User: The target is subunit E of the A-type ATP synthase from Euryarchaeota: MAIEELIRAVEVSAEERIKEIQERSHAEAEEMIREARTKTGPLKSRYLEEAQKSVEHQRNRMLSLAREESRKKVIAAKNEILERAFDEASRTLATVRSEPRYRKALATFINEVTGTLPAGDLILHVDPRDEAVCREILRELRLDCEINSDLTCSGGVNASTRDGRFLVLNTIEARIQRAKELYRPEISNILFG
The starting design is a minibinder of 63 residues: MRIEIEFPVDPDDDSEEGDVRIFAAQLAVFRAAGLLEFLNPDDYDEDASDEENARRLIERLAR
How does it sit on the target?

Advisor: The prediction finds no reliable placement for it. All structures and effects discussed here are computed, and none has been confirmed by experiment. Each variant is compared with the parent, meaning the best design so far.

User: What does A33->D, in the binder's first helix, do?

Advisor: It is expected to hurt. The mutation swaps a methyl group for a negative charge, but neither design settles on the target, so no contact explains the decline. A33 stays.

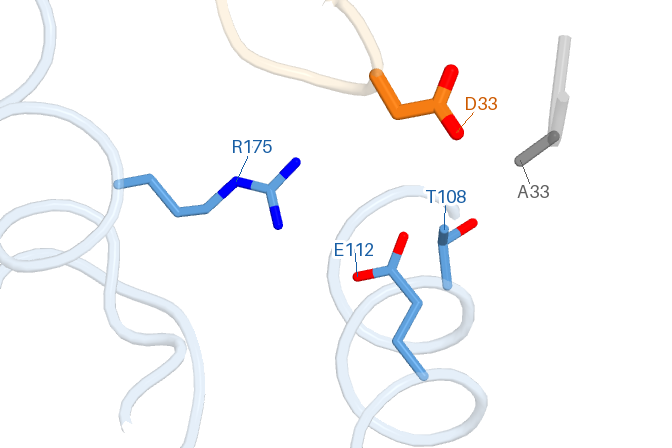
A33->D near target T108, E112 and R175, with the old binder laid onto the new pose, the old side chain gray, the new one orange and target residues blue. In every panel, a dashed line is a polar contact in that particular model; the text follows the consensus of the predictions, so the two can differ.

User: And A33->M?

Advisor: Predicted affinity is about unchanged. The longer, flexible nonpolar side chain leaves the placement uncertain, and the starting design remains the parent.

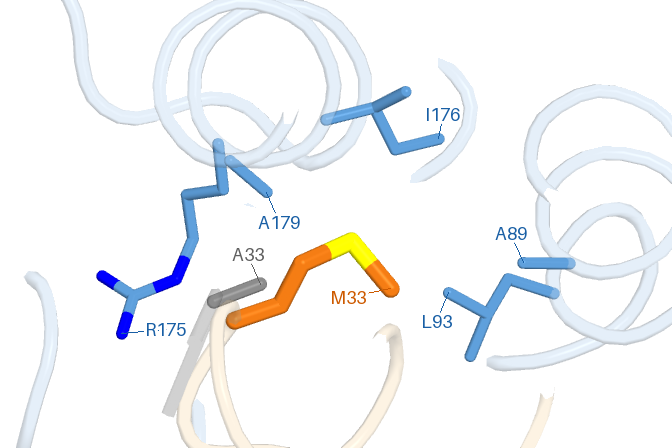
A33->M with target A89, L93, R175, I176 and A179.

User: What about F7->A in a loop, with A32->E and A33->L in the helix?

Advisor: The combination is predicted to be harmful and is dropped. It removes an aromatic ring and adds a charge beside a larger hydrophobic residue. With no dependable pose before or after, the cause is unclear.

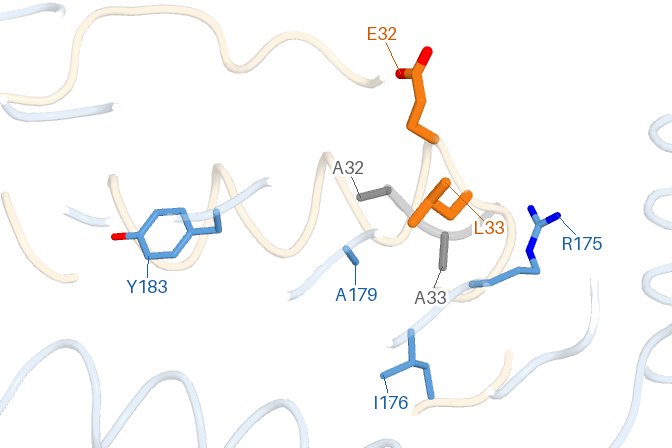
A33->L and A32->E with target R175, I176, A179 and Y183.

User: What happens with A32->V?

Advisor: Predicted affinity increases greatly. The binder now takes a defined position, with V32 against target A179 and Y183. Valine's two methyl groups probably fill a shallow nonpolar patch that alanine covers poorly. This variant becomes the parent.

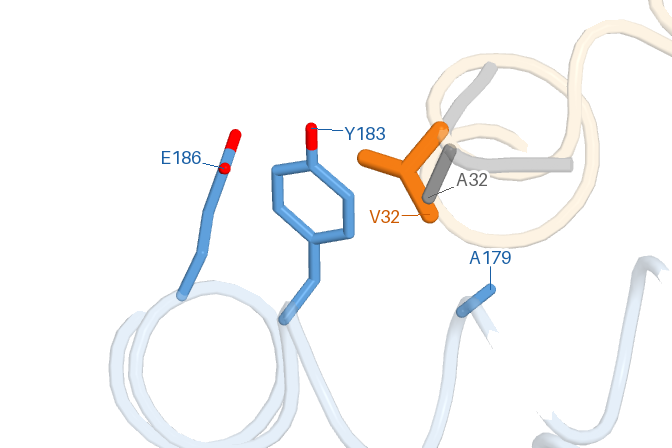
A32->V with target A179, Y183 and E186.

User: How about D13->R with F30->Y?

Advisor: The pair is predicted to be harmless, with no real gain, so the parent stays. Binder D13, in a loop, lies against target M1 and near the like charge of target E5, whereas arginine meets target A2. In the helix, F30 rests on target T92 and L93, and tyrosine on A89 and L93. Easing the repulsion and keeping an aromatic ring both look reasonable, but their separate effects are unknown.

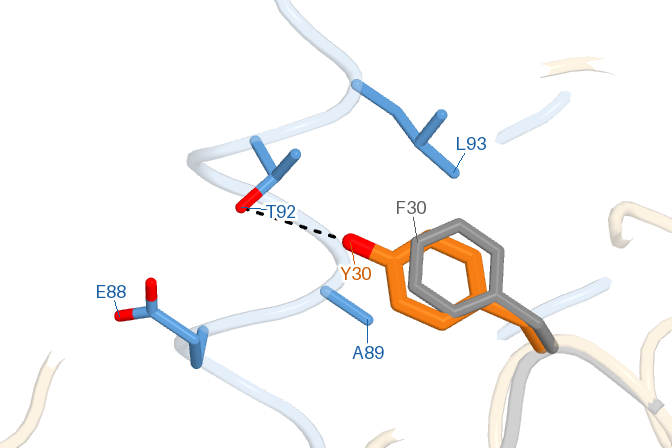
F30->Y with target E88, A89, T92 and L93.

User: What do R21->E and A24->P do in the helix?

Advisor: They are expected to hurt badly and are not kept. In the parent, R21 leans on target L191 and A24 grazes I190, while the variant has no reliable placement. Proline lacks the backbone NH that a helix needs, and glutamate shortens the side chain and reverses its charge. Either could be responsible.

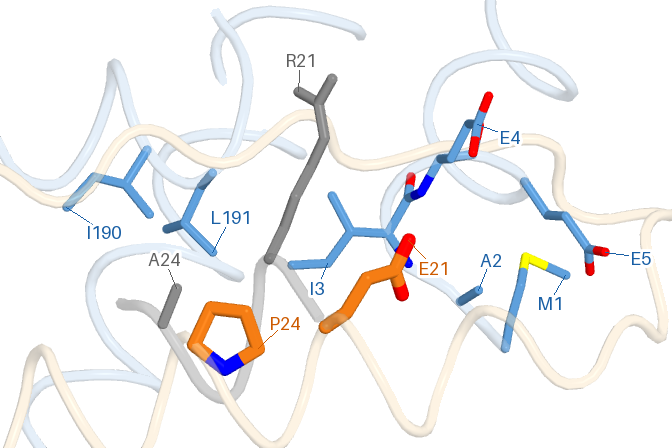
R21->E and A24->P, with the variant laid onto the earlier pose, near target M1 to E5, I190 and L191.

User: And F38->Y, in the loop after that helix?

Advisor: Predicted affinity decreases. F38 nestles among target L93, V96, Y102 and A105. Tyrosine instead meets K104, A105 and F109 and hydrogen-bonds to T108. The pose shifts, and binder E37 loses its contact with target A105. The hydroxyl may draw the ring out of a better hydrophobic seat, so F38 stays.

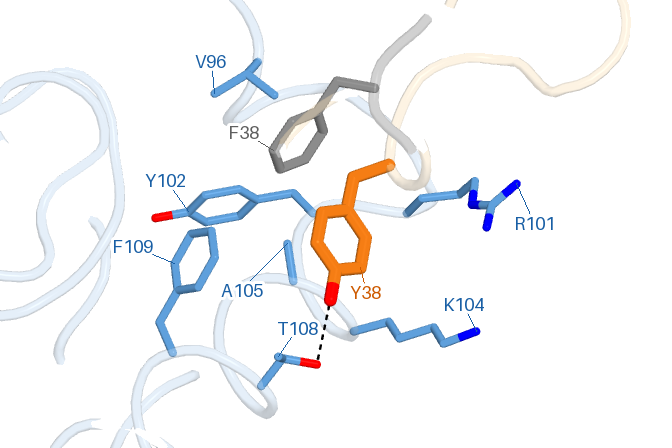
F38->Y with target V96, R101, Y102, K104, A105, T108 and F109.

User: What about L35->Q in the same loop?

Advisor: It is predicted to be very harmful. L35 sits against target L93, I172 and I176, all aliphatic. Glutamine keeps I172 but trades the others for R175 as the pose moves. Binder G34 gains a backbone hydrogen bond to target R175, which apparently cannot repay the cost of putting a polar amide on that greasy surface. L35 is retained.

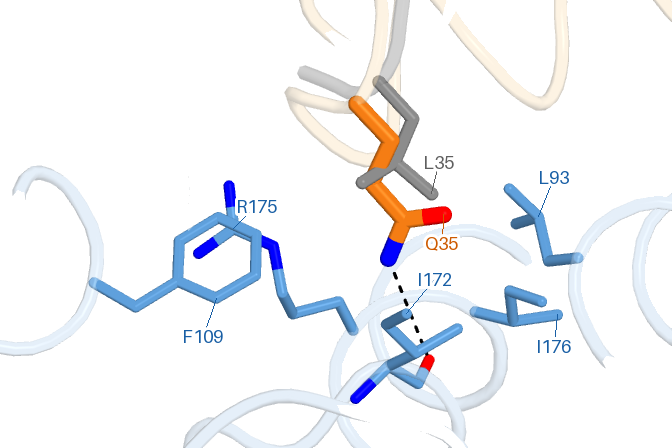
L35->Q with target L93, F109, I172, R175 and I176.

User: What does V32->I do?

Advisor: This mutation is expected to hurt. Isoleucine touches the same target residues, A179 and Y183, but the binder shifts. The contacts give no clear reason, though the extra carbon may fit the patch less well. Valine stays.

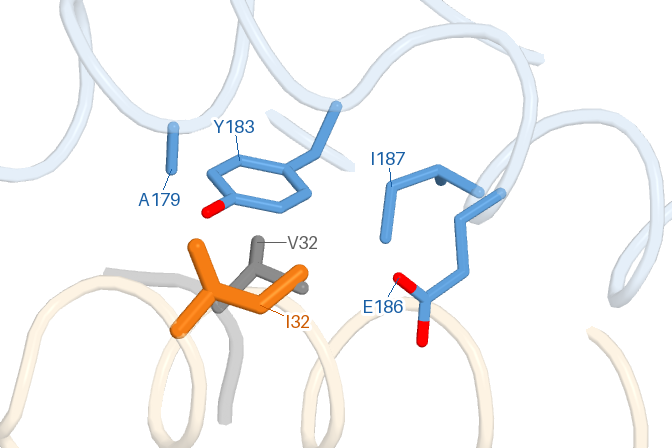
V32->I with target A179, Y183, E186 and I187.

User: And V29->A, a turn earlier in the helix?

Advisor: Predicted affinity decreases sharply. V29 fits against target F86, A89 and I187, and with alanine the binder no longer has a settled position. Removing two methyl groups probably leaves a gap in the hydrophobic core of the interface. V29 is kept.

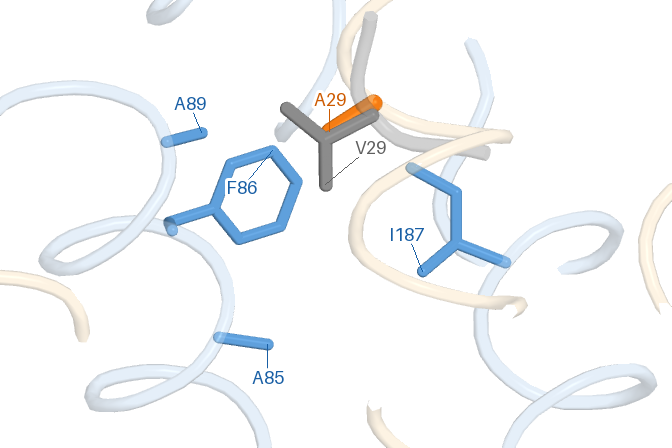
V29->A with target A85, F86, A89 and I187.

User: How do D14->M, I22->F and N40->D fare together?

Advisor: They are expected to help, and all three enter the parent. In the helix, I22 touches target I3, whereas phenylalanine spreads across target I81, R84, A85, E88 and L191. In the loops, binder position 14 has no lasting contact either way, and position 40 goes from none to brushing target R101. Binder G34 also gains a backbone hydrogen bond to target R175. The broad ring is a plausible source of the gain, but this variant does not isolate it.

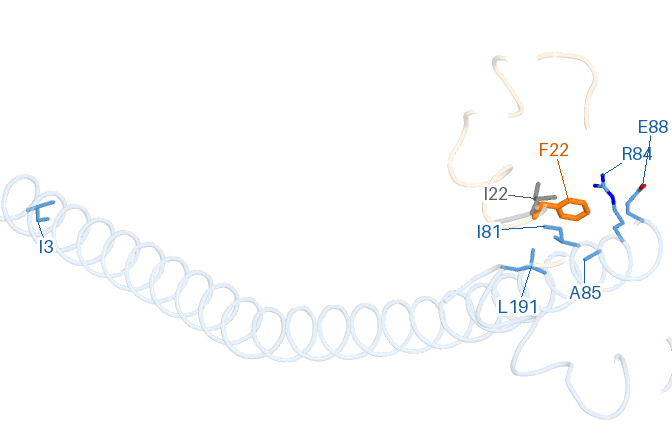
I22->F with target I3, I81, R84, A85, E88 and L191.

User: What about V29->I?

Advisor: It is predicted to be harmless, though no better, so V29 stays. Isoleucine keeps target F86, A89 and I187 and adds A85, while binder Q26 gains hydrogen bonds to the backbone of target A85 and A89. The site seems to need at least valine's bulk without rewarding more.

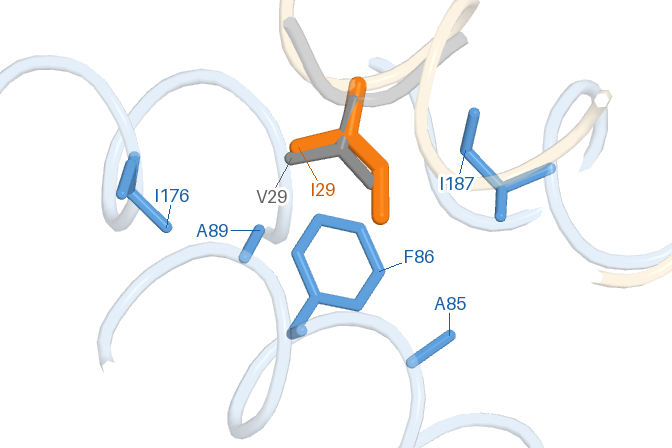
V29->I with target A85, F86, A89, I176 and I187.

User: And the loop mutations I5->T, E6->K and E37->P?

Advisor: Predicted affinity hardly moves, and the parent stands. Binder I5 only skims target T92, while threonine contacts and hydrogen-bonds to target R91. Binder position 6 stays without a steady partner. E37 rests on target A105, but proline just brushes R101, and binder G34 loses its bond to target R175. These gains and losses may cancel, or may each matter little.

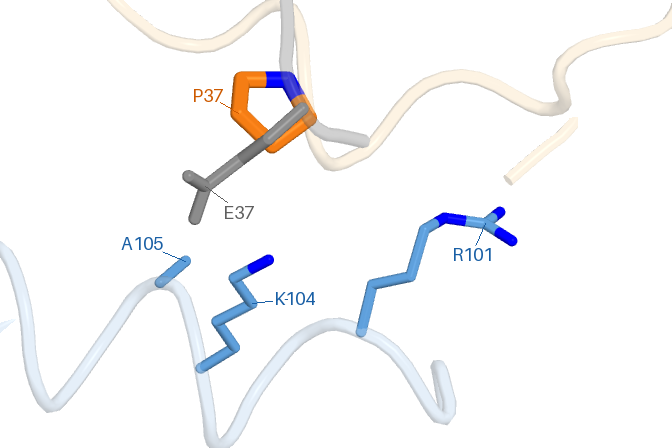
E37->P with target R101, K104 and A105.

User: What happens with F22->M, A28->I and V29->I in the helix?

Advisor: The set is expected to hurt severely and is discarded. The binder loses its defined pose, in which F22 covers target I81, R84, A85, E88 and L191, A28 lightly meets I187 and I190, and V29 sits on F86, A89 and I187. Since V29->I alone is tolerated, suspicion falls on the lost ring, crowding at position 28, or the combination.

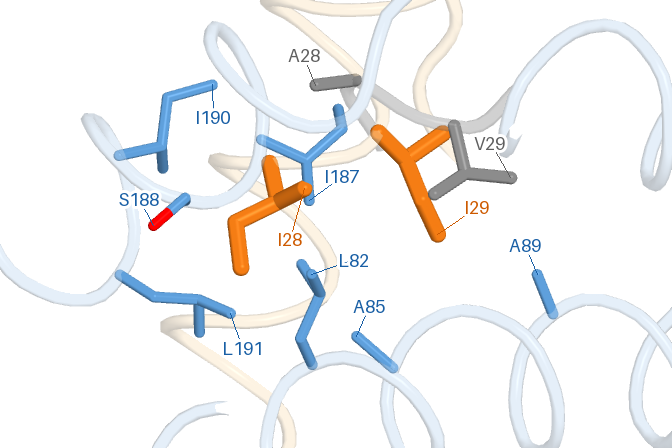
V29->I and A28->I, with the variant laid onto the earlier pose, near target L82, A85, A89, I187, S188, I190 and L191.

User: How about R2->E, A33->L and E37->Q?

Advisor: Together they are predicted to be harmful, so none is kept. Binder position 2 trades a glancing contact with target E99 for a salt bridge to R101. L33 keeps alanine's contact and backbone hydrogen bond with target R175 and adds I176. Q37 leaves target A105 for a backbone hydrogen bond to R101, and binder F38 gains target E99 and R101.

Meanwhile, binder V32 loses target A179, G34 loses its bond to target R175, and L35 exchanges target I172 for L93. Disturbing this hydrophobic packing may outweigh the new polar contacts, but no single mutation can be blamed.

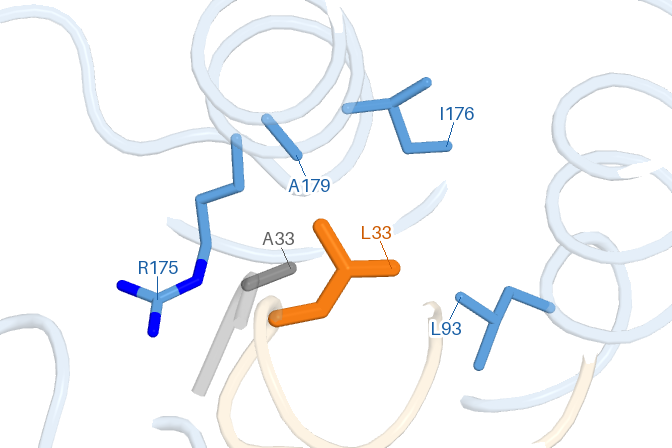
A33->L with target L93, R175, I176 and A179.

User: What do D13->G and Q26->V do?

Advisor: Predicted affinity increases, and both are carried forward. In this parent, binder position 13 has no steady contact, and glycine adds none. In the helix, Q26 lies against target E88, while valine also reaches A85 and A89, small nonpolar residues that suit a compact hydrophobic partner. The gain comes although binder G34, L35 and P41 lose their links to target R175, I176 and R101, respectively. Valine is the likelier contributor, but glycine's flexibility could also matter.

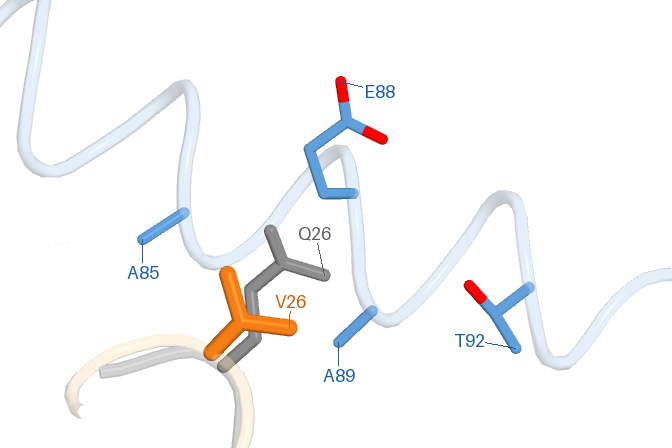
Q26->V with target A85, E88, A89 and T92.

User: And F22->L, V32->I and F38->Y?

Advisor: This variant is expected to hurt, and the parent stays. L22 keeps target R84 and A85 but gives up E88 and L191. I32 adds target A179 and I187 to Y183. Y38 leaves target V96, E99 and Y102 for K104 and a hydrogen bond to T108, keeping A105. Binder L35 gains target F109, and L39 gains a backbone hydrogen bond to target R101. V32->I and F38->Y are each unfavorable alone in an earlier parent, so the decline need not come from F22->L.

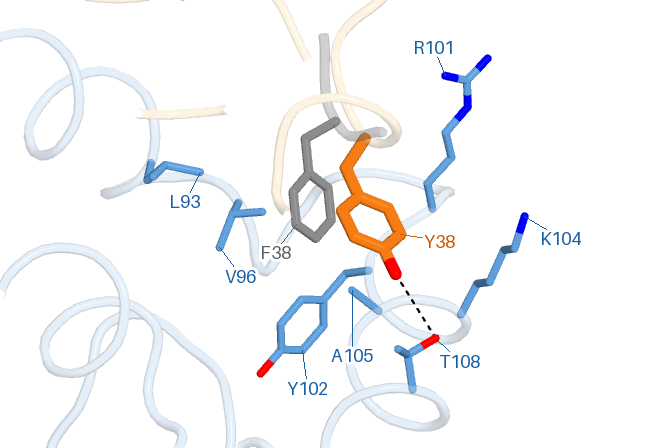
F38->Y with target L93, V96, R101, Y102, K104, A105 and T108.

User: Which design is best overall?

Advisor: It carries D13->G, D14->M, I22->F, Q26->V, A32->V and N40->D: MRIEIEFPVDPDGMSEEGDVRFFAAVLAVFRVAGLLEFLDPDDYDEDASDEENARRLIERLAR
Its predicted affinity is far above that of the starting design, and its interface is modelled with confidence.

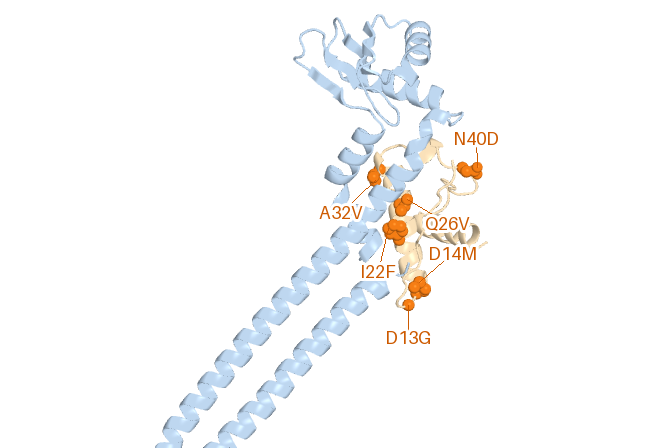
The final complex, with the target pale blue, the binder pale orange and side chains that differ from the start as orange spheres.

User: What does this target want from a binder?

Advisor: The predictions favor a hydrophobic helix face laid against the target's helices. Position 32 does best with valine against target Y183, and position 29 needs valine or isoleucine against F86, A89 and I187. Phenylalanine at 22 and valine at 26 cover the region around target A85 and E88, though both are supported only by combined mutations. Binder F30 lies on target A89, T92 and L93. In the following loop, the predictions favor leucine at 35 against target I172 and phenylalanine at 38 among V96, Y102 and A105.

Polar contacts accompany this core: binder R31 forms a salt bridge with target E186, R21 hydrogen-bonds to the backbone of target I190, and the backbones of binder A33 and M1 bond to target R175 and E99.

The predictions argue against alanine at 29, isoleucine at 32, glutamine at 35, tyrosine at 38 and, less certainly, aspartate at 33 or proline within the helix. They repeatedly favor well-fitted nonpolar packing over an added hydrogen bond or salt bridge that comes at its expense.